# Reviewing a minibinder against a Novosphingobium thioredoxin domain

The feature to notice first at this site is a tryptophan: a broad, flat side chain in a target loop, just ahead of the paired cysteines typical of the thioredoxin fold. The target is a thioredoxin domain-containing protein from Novosphingobium, and the binder is a 63-residue helical minibinder. No laboratory measurement stands behind what follows; structures and outcomes alike are computed predictions.

Target sequence: MACLCAGLSLAAAPATRFPAWRATTIDGANLDLSAADRKVVVVNYWATWCAPCRVEMPMLDAAYARFHGEAVEMIGIALDSGASRDKIRRAVRVSFPLARLADTSIKPSQVPGALPETRIYGRDGRLRYTFRAGKDTLDGPTLDRILATLSAER

Starting design: MRLPPLSPAEQRRKAVRLARKFYRETGDIEAAVDLVEEYLFQHYGAEALMSYTEEELERVLRA

In silico complex, binder last:
Amino acid sequence: MACLCAGLSLAAAPATRFPAWRATTIDGANLDLSAADRKVVVVNYWATWCAPCRVEMPMLDAAYARFHGEAVEMIGIALDSGASRDKIRRAVRVSFPLARLADTSIKPSQVPGALPETRIYGRDGRLRYTFRAGKDTLDGPTLDRILATLSAER
Amino acid sequence: MRLPPLSPAEQRRKAVRLARKFYRETGDIEAAVDLVEEYLFQHYGAEALMSYTEEELERVLRA
Repeated sequence: MACLCAGLSLAAAPATRFPAWRATTIDGANLDLSAADRKVVVVNYWATWCAPCRVEMPMLDAAYARFHGEAVEMIGIALDSGASRDKIRRAVRVSFPLARLADTSIKPSQVPGALPETRIYGRDGRLRYTFRAGKDTLDGPTLDRILATLSAER
Repeated sequence: MRLPPLSPAEQRRKAVRLARKFYRETGDIEAAVDLVEEYLFQHYGAEALMSYTEEELERVLRA
């Protein structure tokens, strides 16, 4: 019984890859979030008017403090339409970079339909985890385990 | 049921009408802007938020 591997591109649907995009933070820094750096990337979508978003910020910031560096990057994307830097700084106190959506190359089709949402991309640039309000609880221990695991991948 | 999307001008008019009533009742300009932005996001998505700045909204709400 010859099983002819017909060479068909029965490849799994391509995983959603981390887009090669740029952001200018509220502090004026330019970040290139492309997979060229081969880092785990945590992207948090939030808004100043979103109370549940602000509530989770300390947990995200603690993970950032423990993991950021050669293997892990984190950014918060504020959806506020042109909110001033001062408004954003008043809303949260975090050490990880914050950028307004308008100051990124993120397209509207890439923005979640509900907030908060946290997306975690592996070192290969593929989307590995999505945590959505009301569906998927993200807590500190879970985030730490994910970041440790993904950072150890080649 | 499918409804055609509102144009940017129509979205702005609806949002401003809602928030101006709120602003006149409360006197809270930052809350009125937040109301507009949350309304636009919930009903029209992120693209609607990219059509306006907070400064523009404040100017219109105060008028």

The tryptophan is target Trp49. Nearby are the target's loop from Leu79 to Ala83, with acidic Asp80, and basic Lys87 on a helix. A greasier edge runs through Leu101, Ala102 and Pro108 to the stretch from Val111 to Leu115. The binder meets this surface mainly with helices 2, 3 and 4. Each variant below is compared with the working design, the best found up to that point.

## Helix 2 over Trp49

The first variant, E37M/F41G/T53S, is predicted to make binding much weaker. In the starting design, binder Phe41 packs on target Trp49, Leu79, Gly113, Ala114 and Leu115, while Glu37 hydrogen-bonds to Trp49 and to the backbone of Ser81. Thr53 only grazes Ser81. The model finds no reliable placement for the new side chains. Glycine has no side chain to replace the phenylalanine ring, a likely part of the loss, but the three replacements cannot be separated. The working design stays as it was.

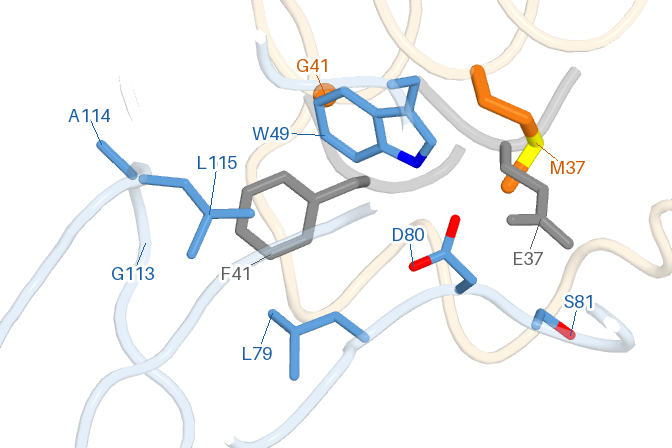
Binder replacements F41G and E37M near target Trp49, Leu79, Asp80, Ser81 and Leu115, with old side chains gray, new ones orange and target residues blue. Here and below, any dashes link polar atoms that lie close in one sampled model; a bond that most other predictions lack is treated as absent in the text.

Next comes F41L/L49V, which, modelled in complex with the target, is seemingly a weaker binder. Phe41 covers the same five target residues as before; binder Leu49, on helix 3, packs on target Leu79 and makes a backbone hydrogen bond to Ser81. Neither new side chain is placed with confidence. Both replacements are hydrophobic but smaller, so lost contact area is a plausible reason, though the share of each is unknown. Neither is kept.

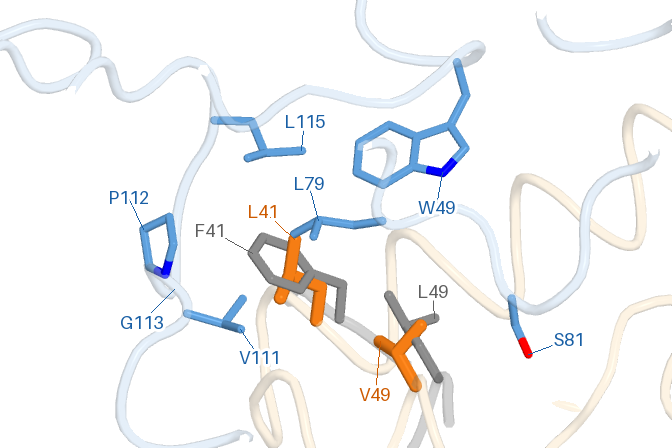
Binder replacements F41L and L49V beside target Trp49, Leu79, Ser81, Gly113 and Leu115.

For F41Y, made alone, the note is that predicted binding stays put. Tyr41 packs on the same target residues as Phe41, and its side chain adds hydrogen bonds to the backbone of Pro112 and Ala114. Keeping an aromatic ring probably preserves the packing, while the extra hydrogen bonds bring no visible gain. The working design keeps Phe41.

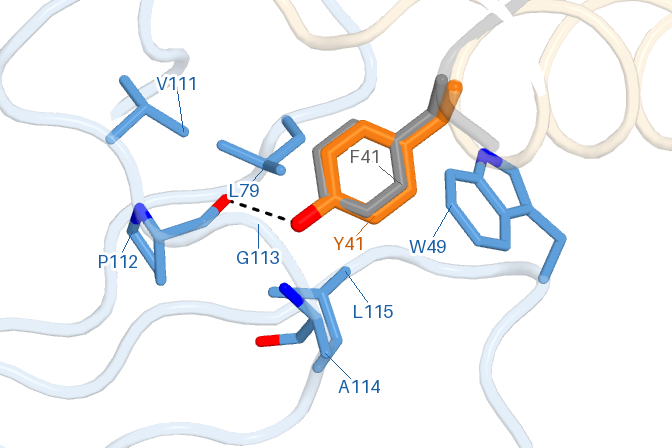
Binder replacement F41Y among target Trp49, Leu79, Pro112, Gly113, Ala114 and Leu115.

As a variant of the working design, D34E/A46G is predicted to be a weaker binder of the target. Binder Asp34 packs on Trp49 and forms a salt bridge with Lys87, despite lying near the like-charged Asp80. Ala46, on helix 3, packs on Val111. The new side chains have no dependable modelled position. Glutamate keeps the negative charge, so charge alone is unlikely to explain the drop; the pair leaves open which replacement matters. Asp34 and Ala46 remain.

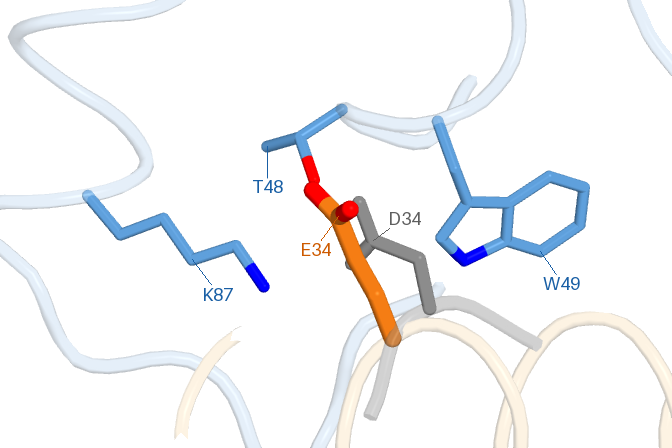
Binder replacement D34E near target Thr48, Trp49 and Lys87.

## Helix 4 facing Lys87, and the far side of the binder

Q11M/A19V/E54D is expected to make binding stronger, and all three replacements enter the working design. Positions 11 and 19, on helix 1, have no steady target contact before or after. At position 54, Asp keeps the salt bridge with Lys87 and packing on Gly82, but gives up Glu's packing on Ala83 and its backbone hydrogen bond with Ser81. Elsewhere, Glu30 gains packing on Lys87, while Met50 loses its contact with Pro108. These mixed changes do not explain the gain.

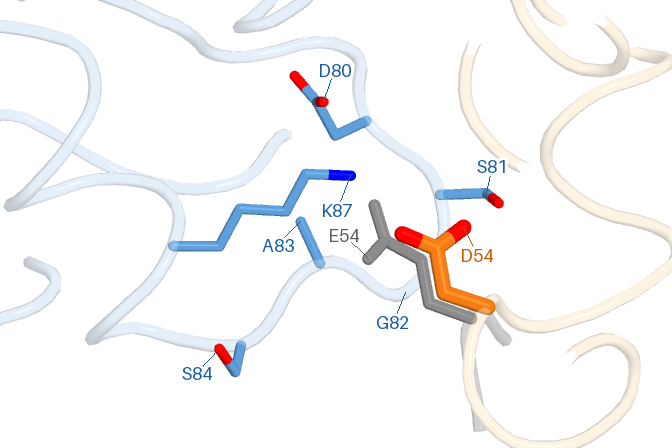
Binder replacement E54D near target Asp80, Ser81, Gly82, Ala83 and Lys87.

The R2Y/E37M/E47L variant, modelled on the target, is seemingly a weaker binder. Arg2's side chain hydrogen-bonds to the backbone of Gly113, Glu37 hydrogen-bonds to and packs on Trp49, and Glu47 packs on Pro108. None of the new side chains settles into a trustworthy position. Methionine cannot replace the charged carboxylate's polar contacts, which may contribute, but the result belongs to the trio. The working design is unchanged.

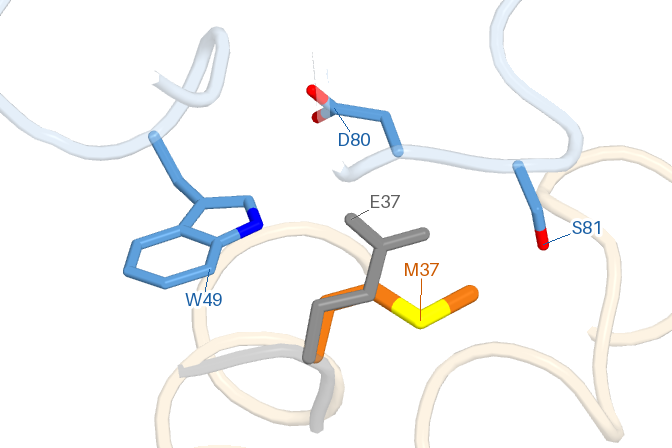
Binder replacement E37M beside target Trp49, Asp80 and Ser81.

On D34E/E38R/T53N/D54R, the note is that predicted binding goes down. Asp34 and Asp54 both form salt bridges with Lys87, Glu38 packs on Trp49, and Thr53 lightly touches Ser81 and Gly82. The new arrangement cannot be read with confidence. Arginine at position 54 puts positive charge where Lys87 had an acidic partner, a likely handicap, although three other replacements accompany it. None is retained.

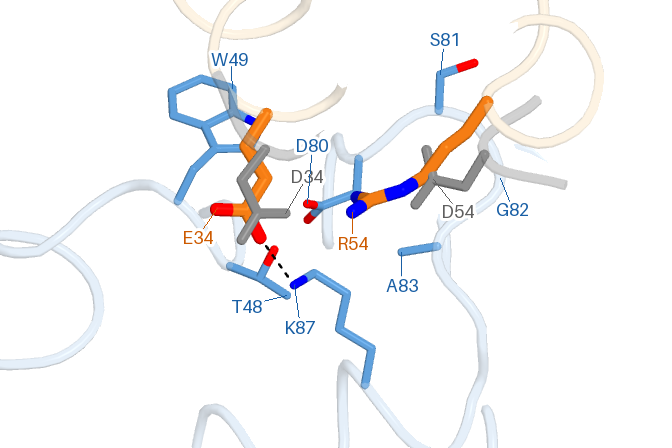
Binder replacements D54R and D34E near target Trp49, Asp80, Gly82 and Lys87.

As a variant of the working design, R2V/D34Y is a weaker binder by prediction. Valine cannot make the side-chain hydrogen bond that Arg2 makes to Gly113's backbone, and tyrosine lacks the negative charge with which Asp34 meets Lys87. Either loss could matter. The new side chains are not confidently placed, so the model does not divide the blame. Arg2 and Asp34 stay.

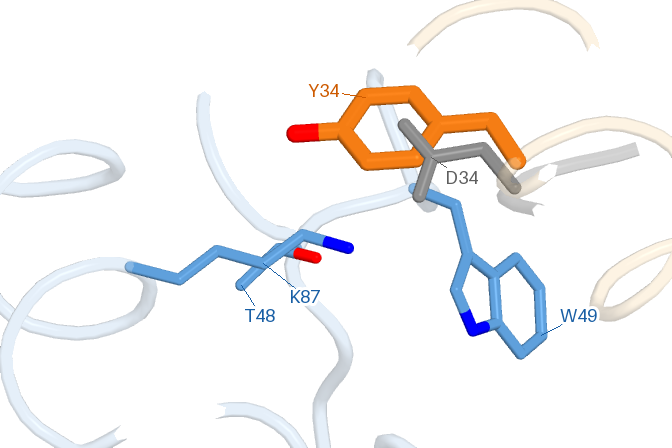
Binder replacement D34Y near target Thr48, Trp49 and Lys87.

D54E, made alone, is predicted to make binding stronger. Glu54 keeps the salt bridge with Lys87, regains the backbone hydrogen bond with Ser81, and packs on Ser81 and Ala83, though it again lies near Asp80. The longer acid may simply reach more of the loop. It enters the working design, which now differs from the start only by Q11M/A19V. That pair is therefore predicted to help together, for reasons the target contacts do not show.

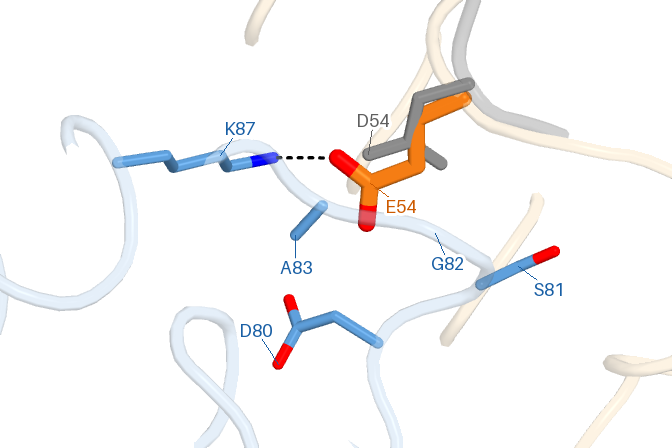
Binder replacement D54E beside target Asp80, Ser81, Gly82, Ala83 and Lys87.

## The Ser81 loop, from helix 2 to helix 4

E37M/E54S, modelled in complex, is seemingly a much weaker binder. Met37 retains only a slight touch on Trp49, losing Glu37's hydrogen bond to Ser81's backbone. Ser54 packs on Gly82 but has no salt bridge with Lys87, and Tyr52 loses its packing on, and backbone hydrogen bond to, Ser81. Removing the acid opposite Lys87 is a plausible cause, though position 37 changes too. The working design keeps both glutamates.

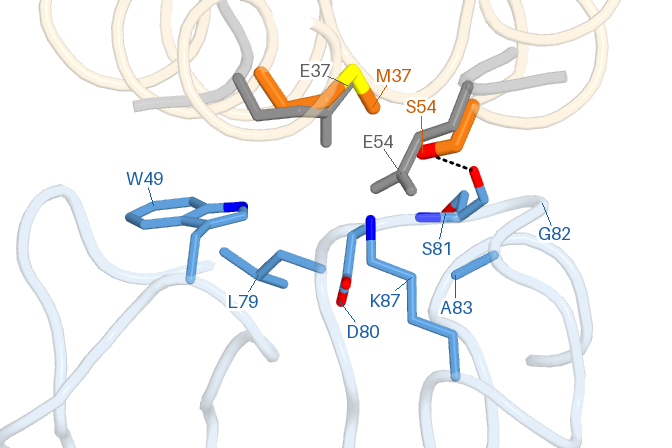
Binder replacements E54S and E37M near target Trp49, Asp80, Ser81, Gly82 and Lys87.

For E54K, a single replacement, the note is that predicted binding falls sharply. Lys54 keeps the backbone hydrogen bond with Ser81 and gains a salt bridge with Asp80, but now sits near the like-charged Lys87. Glu30 also loses its packing on Lys87. The new pairing with Asp80 apparently does not repay the lost attraction to Lys87. Glu54 remains.

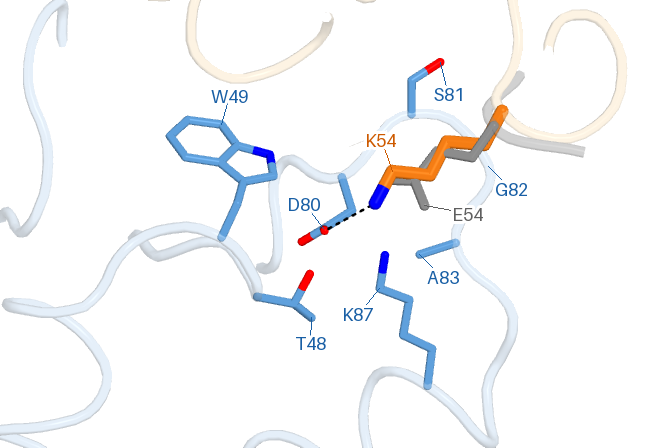
Binder replacement E54K between target Asp80 and Lys87, with Trp49, Ser81 and Ala83 nearby.

As a variant of the working design, L49D/E54M is predicted to be a far weaker binder. Leu49 had packed on target Leu79, and Glu54 had paired with Lys87; neither new side chain has a dependable placement. The variant puts charge near a greasy residue and removes it near a basic one, a probable double mismatch whose halves remain unseparated. Both original residues stay.

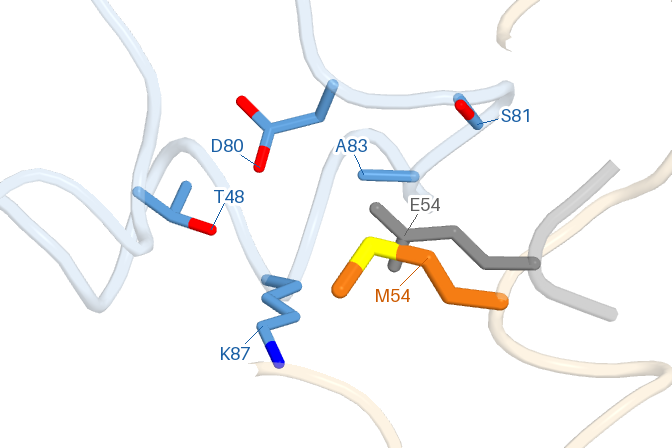
Binder replacement E54M near target Asp80, Ser81, Ala83 and Lys87.

A9E/E37D is expected to make binding no different. Position 9 has no steady target contact. Asp37 hydrogen-bonds to Trp49 and Ser81 and packs on Trp49, while remaining near Asp80. Against that, the backbone hydrogen bonds from Leu49 and Tyr52 to Ser81 disappear. These gains and losses may roughly cancel. The working design does not change.

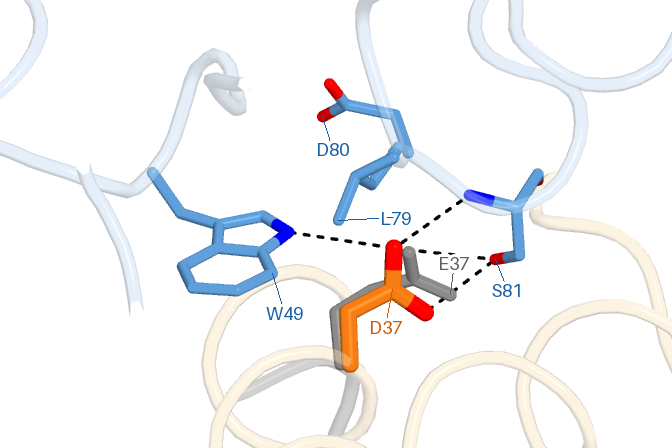
Binder replacement E37D beside target Trp49, Leu79, Asp80 and Ser81.

The E37G/L49M variant, modelled on the target, is seemingly a much stronger binder, and both replacements are carried forward. Gly37 barely meets Trp49, and the hydrogen bond to Ser81's backbone is gone. Met49 keeps its own backbone hydrogen bond to Ser81 but loses packing on Leu79. Removing a negative charge near Asp80 may help, yet the contact list shows mostly losses and does not account for so large a gain.

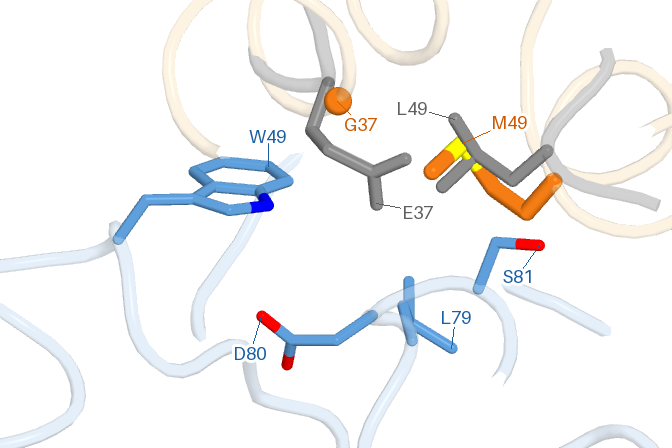
Binder replacements E37G and L49M near target Trp49, Leu79, Asp80 and Ser81.

## The outer contacts: Gly113, Pro108 and Gly82

On R2Y/A9E/M49L/E54D, the note is that predicted binding goes up, and all four replacements join the working design. Tyr2 only brushes Gly113, and Glu9 touches nothing steadily. Leu49 packs on Asp80 but loses Met49's backbone hydrogen bond to Ser81. Asp54 keeps the Lys87 salt bridge and moves its backbone hydrogen bond to Gly82. Met50 regains Pro108, and Asp34 no longer lies close to Asp80. Relief of that repulsion may help, but no single replacement earns the credit.

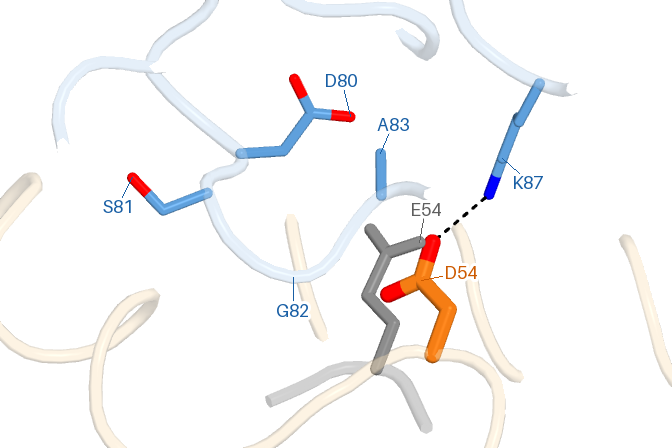
Binder replacement E54D near target Asp80, Ser81, Gly82, Ala83 and Lys87.

As a variant of the working design, D34E/E47D/L49F is predicted to be a far weaker binder. The residues replaced had paired with Lys87 and packed on Trp49, Pro108 and Asp80, respectively: Asp34 on the first two, then Glu47 and Leu49. Their successors lack a reliable pose. All three keep their broad chemical character, so altered size is the likelier problem, without showing where. The working design stands.

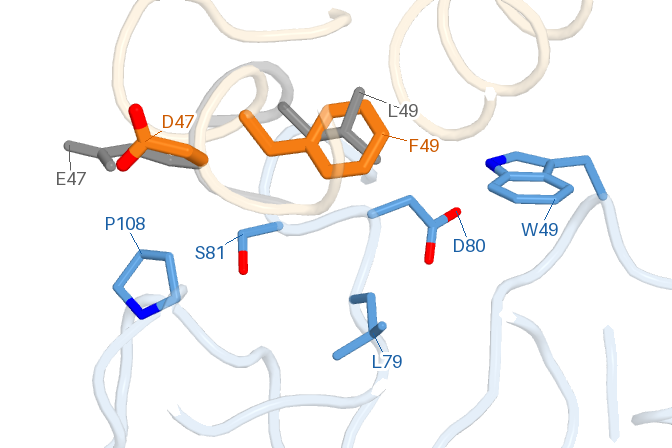
Binder replacements L49F and E47D near target Trp49, Leu79, Asp80 and Pro108.

E38Y/E47M/T53Y/D54Y is expected to make binding much weaker. Glu38 packs on Trp49, Glu47 on Pro108 and Thr53 on Gly82, while Asp54 pairs with Lys87. The modelled placement of the four newcomers is too uncertain to interpret. Tyr54 cannot supply the acid's charge opposite Lys87, one plausible cost among four changes. None is adopted.

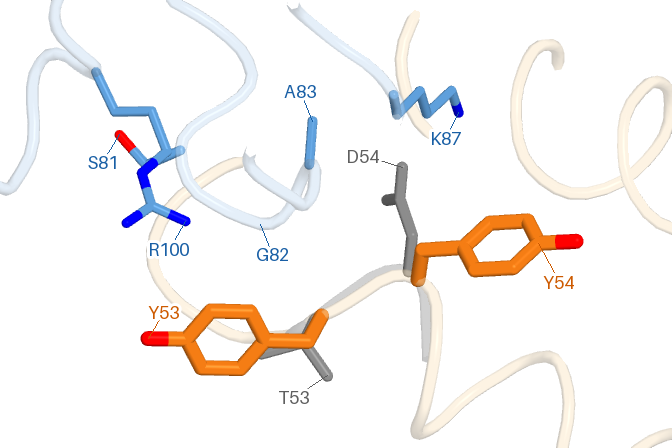
Binder replacements D54Y and T53Y, laid onto the earlier design's pose, near target Ser81, Gly82, Ala83, Lys87 and Arg100.

V33I/M50E/D54E, modelled in complex, is seemingly a weaker binder. Glu54 keeps the Lys87 salt bridge and adds packing on Ala83, while Ile33 loses a faint touch on Lys87. Met50's packing on Leu101, Ala102 and Pro108 shrinks to glancing contact with Glu50. Charge against this greasy patch is a likely fault, although the other replacements cloud the point. The working design remains.

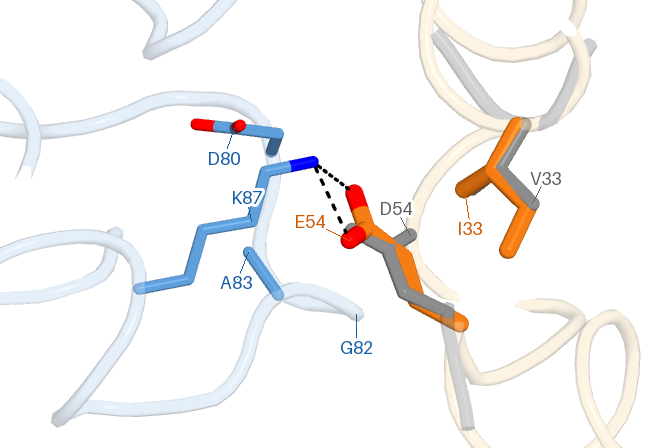
Binder replacements D54E and V33I near target Asp80, Gly82, Ala83 and Lys87.

The overall best is therefore the starting design with R2Y/A9E/Q11M/A19V/E37G/E54D. It is predicted to bind far more strongly than the start, and its modelled interface is confident.

Final design: MYLPPLSPEEMRRKAVRLVRKFYRETGDIEAAVDLVGEYLFQHYGAEALMSYTDEELERVLRA

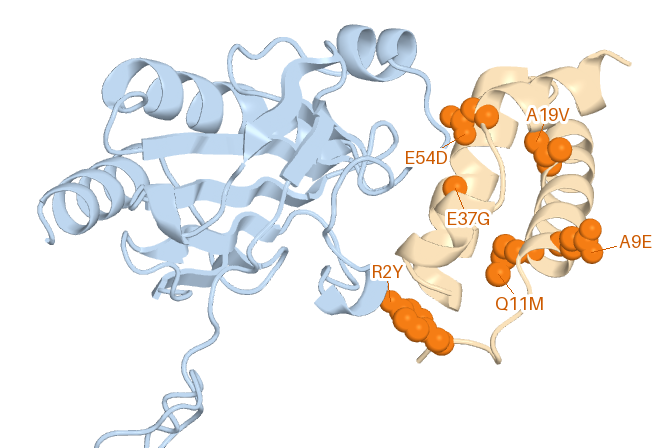
The whole final complex, with the target pale blue, the binder pale orange and side chains that differ from the start shown as orange spheres.

## What this target wants from a binder

The predictions favor a large aromatic side chain at binder position 41, against target Trp49, Leu79 and the Gly113 to Leu115 stretch. Phe and Tyr rank alike; Leu and Gly appear only in weaker variants, each with other changes.

They also favor an acid at position 54, facing target Lys87. Lysine alone is sharply unfavorable, and Ser, Met, Arg and Tyr occur only in weaker combinations. The choice between Asp and Glu depends on context: Glu wins the one direct comparison, yet Asp belongs to the final design. Asp34 is worth keeping for Lys87 and Trp49, since every variant replacing it with Glu or Tyr ranks lower, always in company.

Position 37 needs no large side chain. Gly is part of a much stronger pair, Asp part of a neutral one, and Met part of weaker groups only. Position 49 suits Leu, with Met also workable; Val, Asp and Phe fare poorly in combinations. Met50 offers a greasy match to Leu101, Ala102 and Pro108, where a charge looks risky. Glu38 and Glu47 are best left in place for now, as their replacements appear only in weaker groups.

Finally, residues away from the interface deserve attention: Q11M/A19V is predicted to help without touching the target. The most useful next comparisons would be E37G, M50E and D34E, each made alone.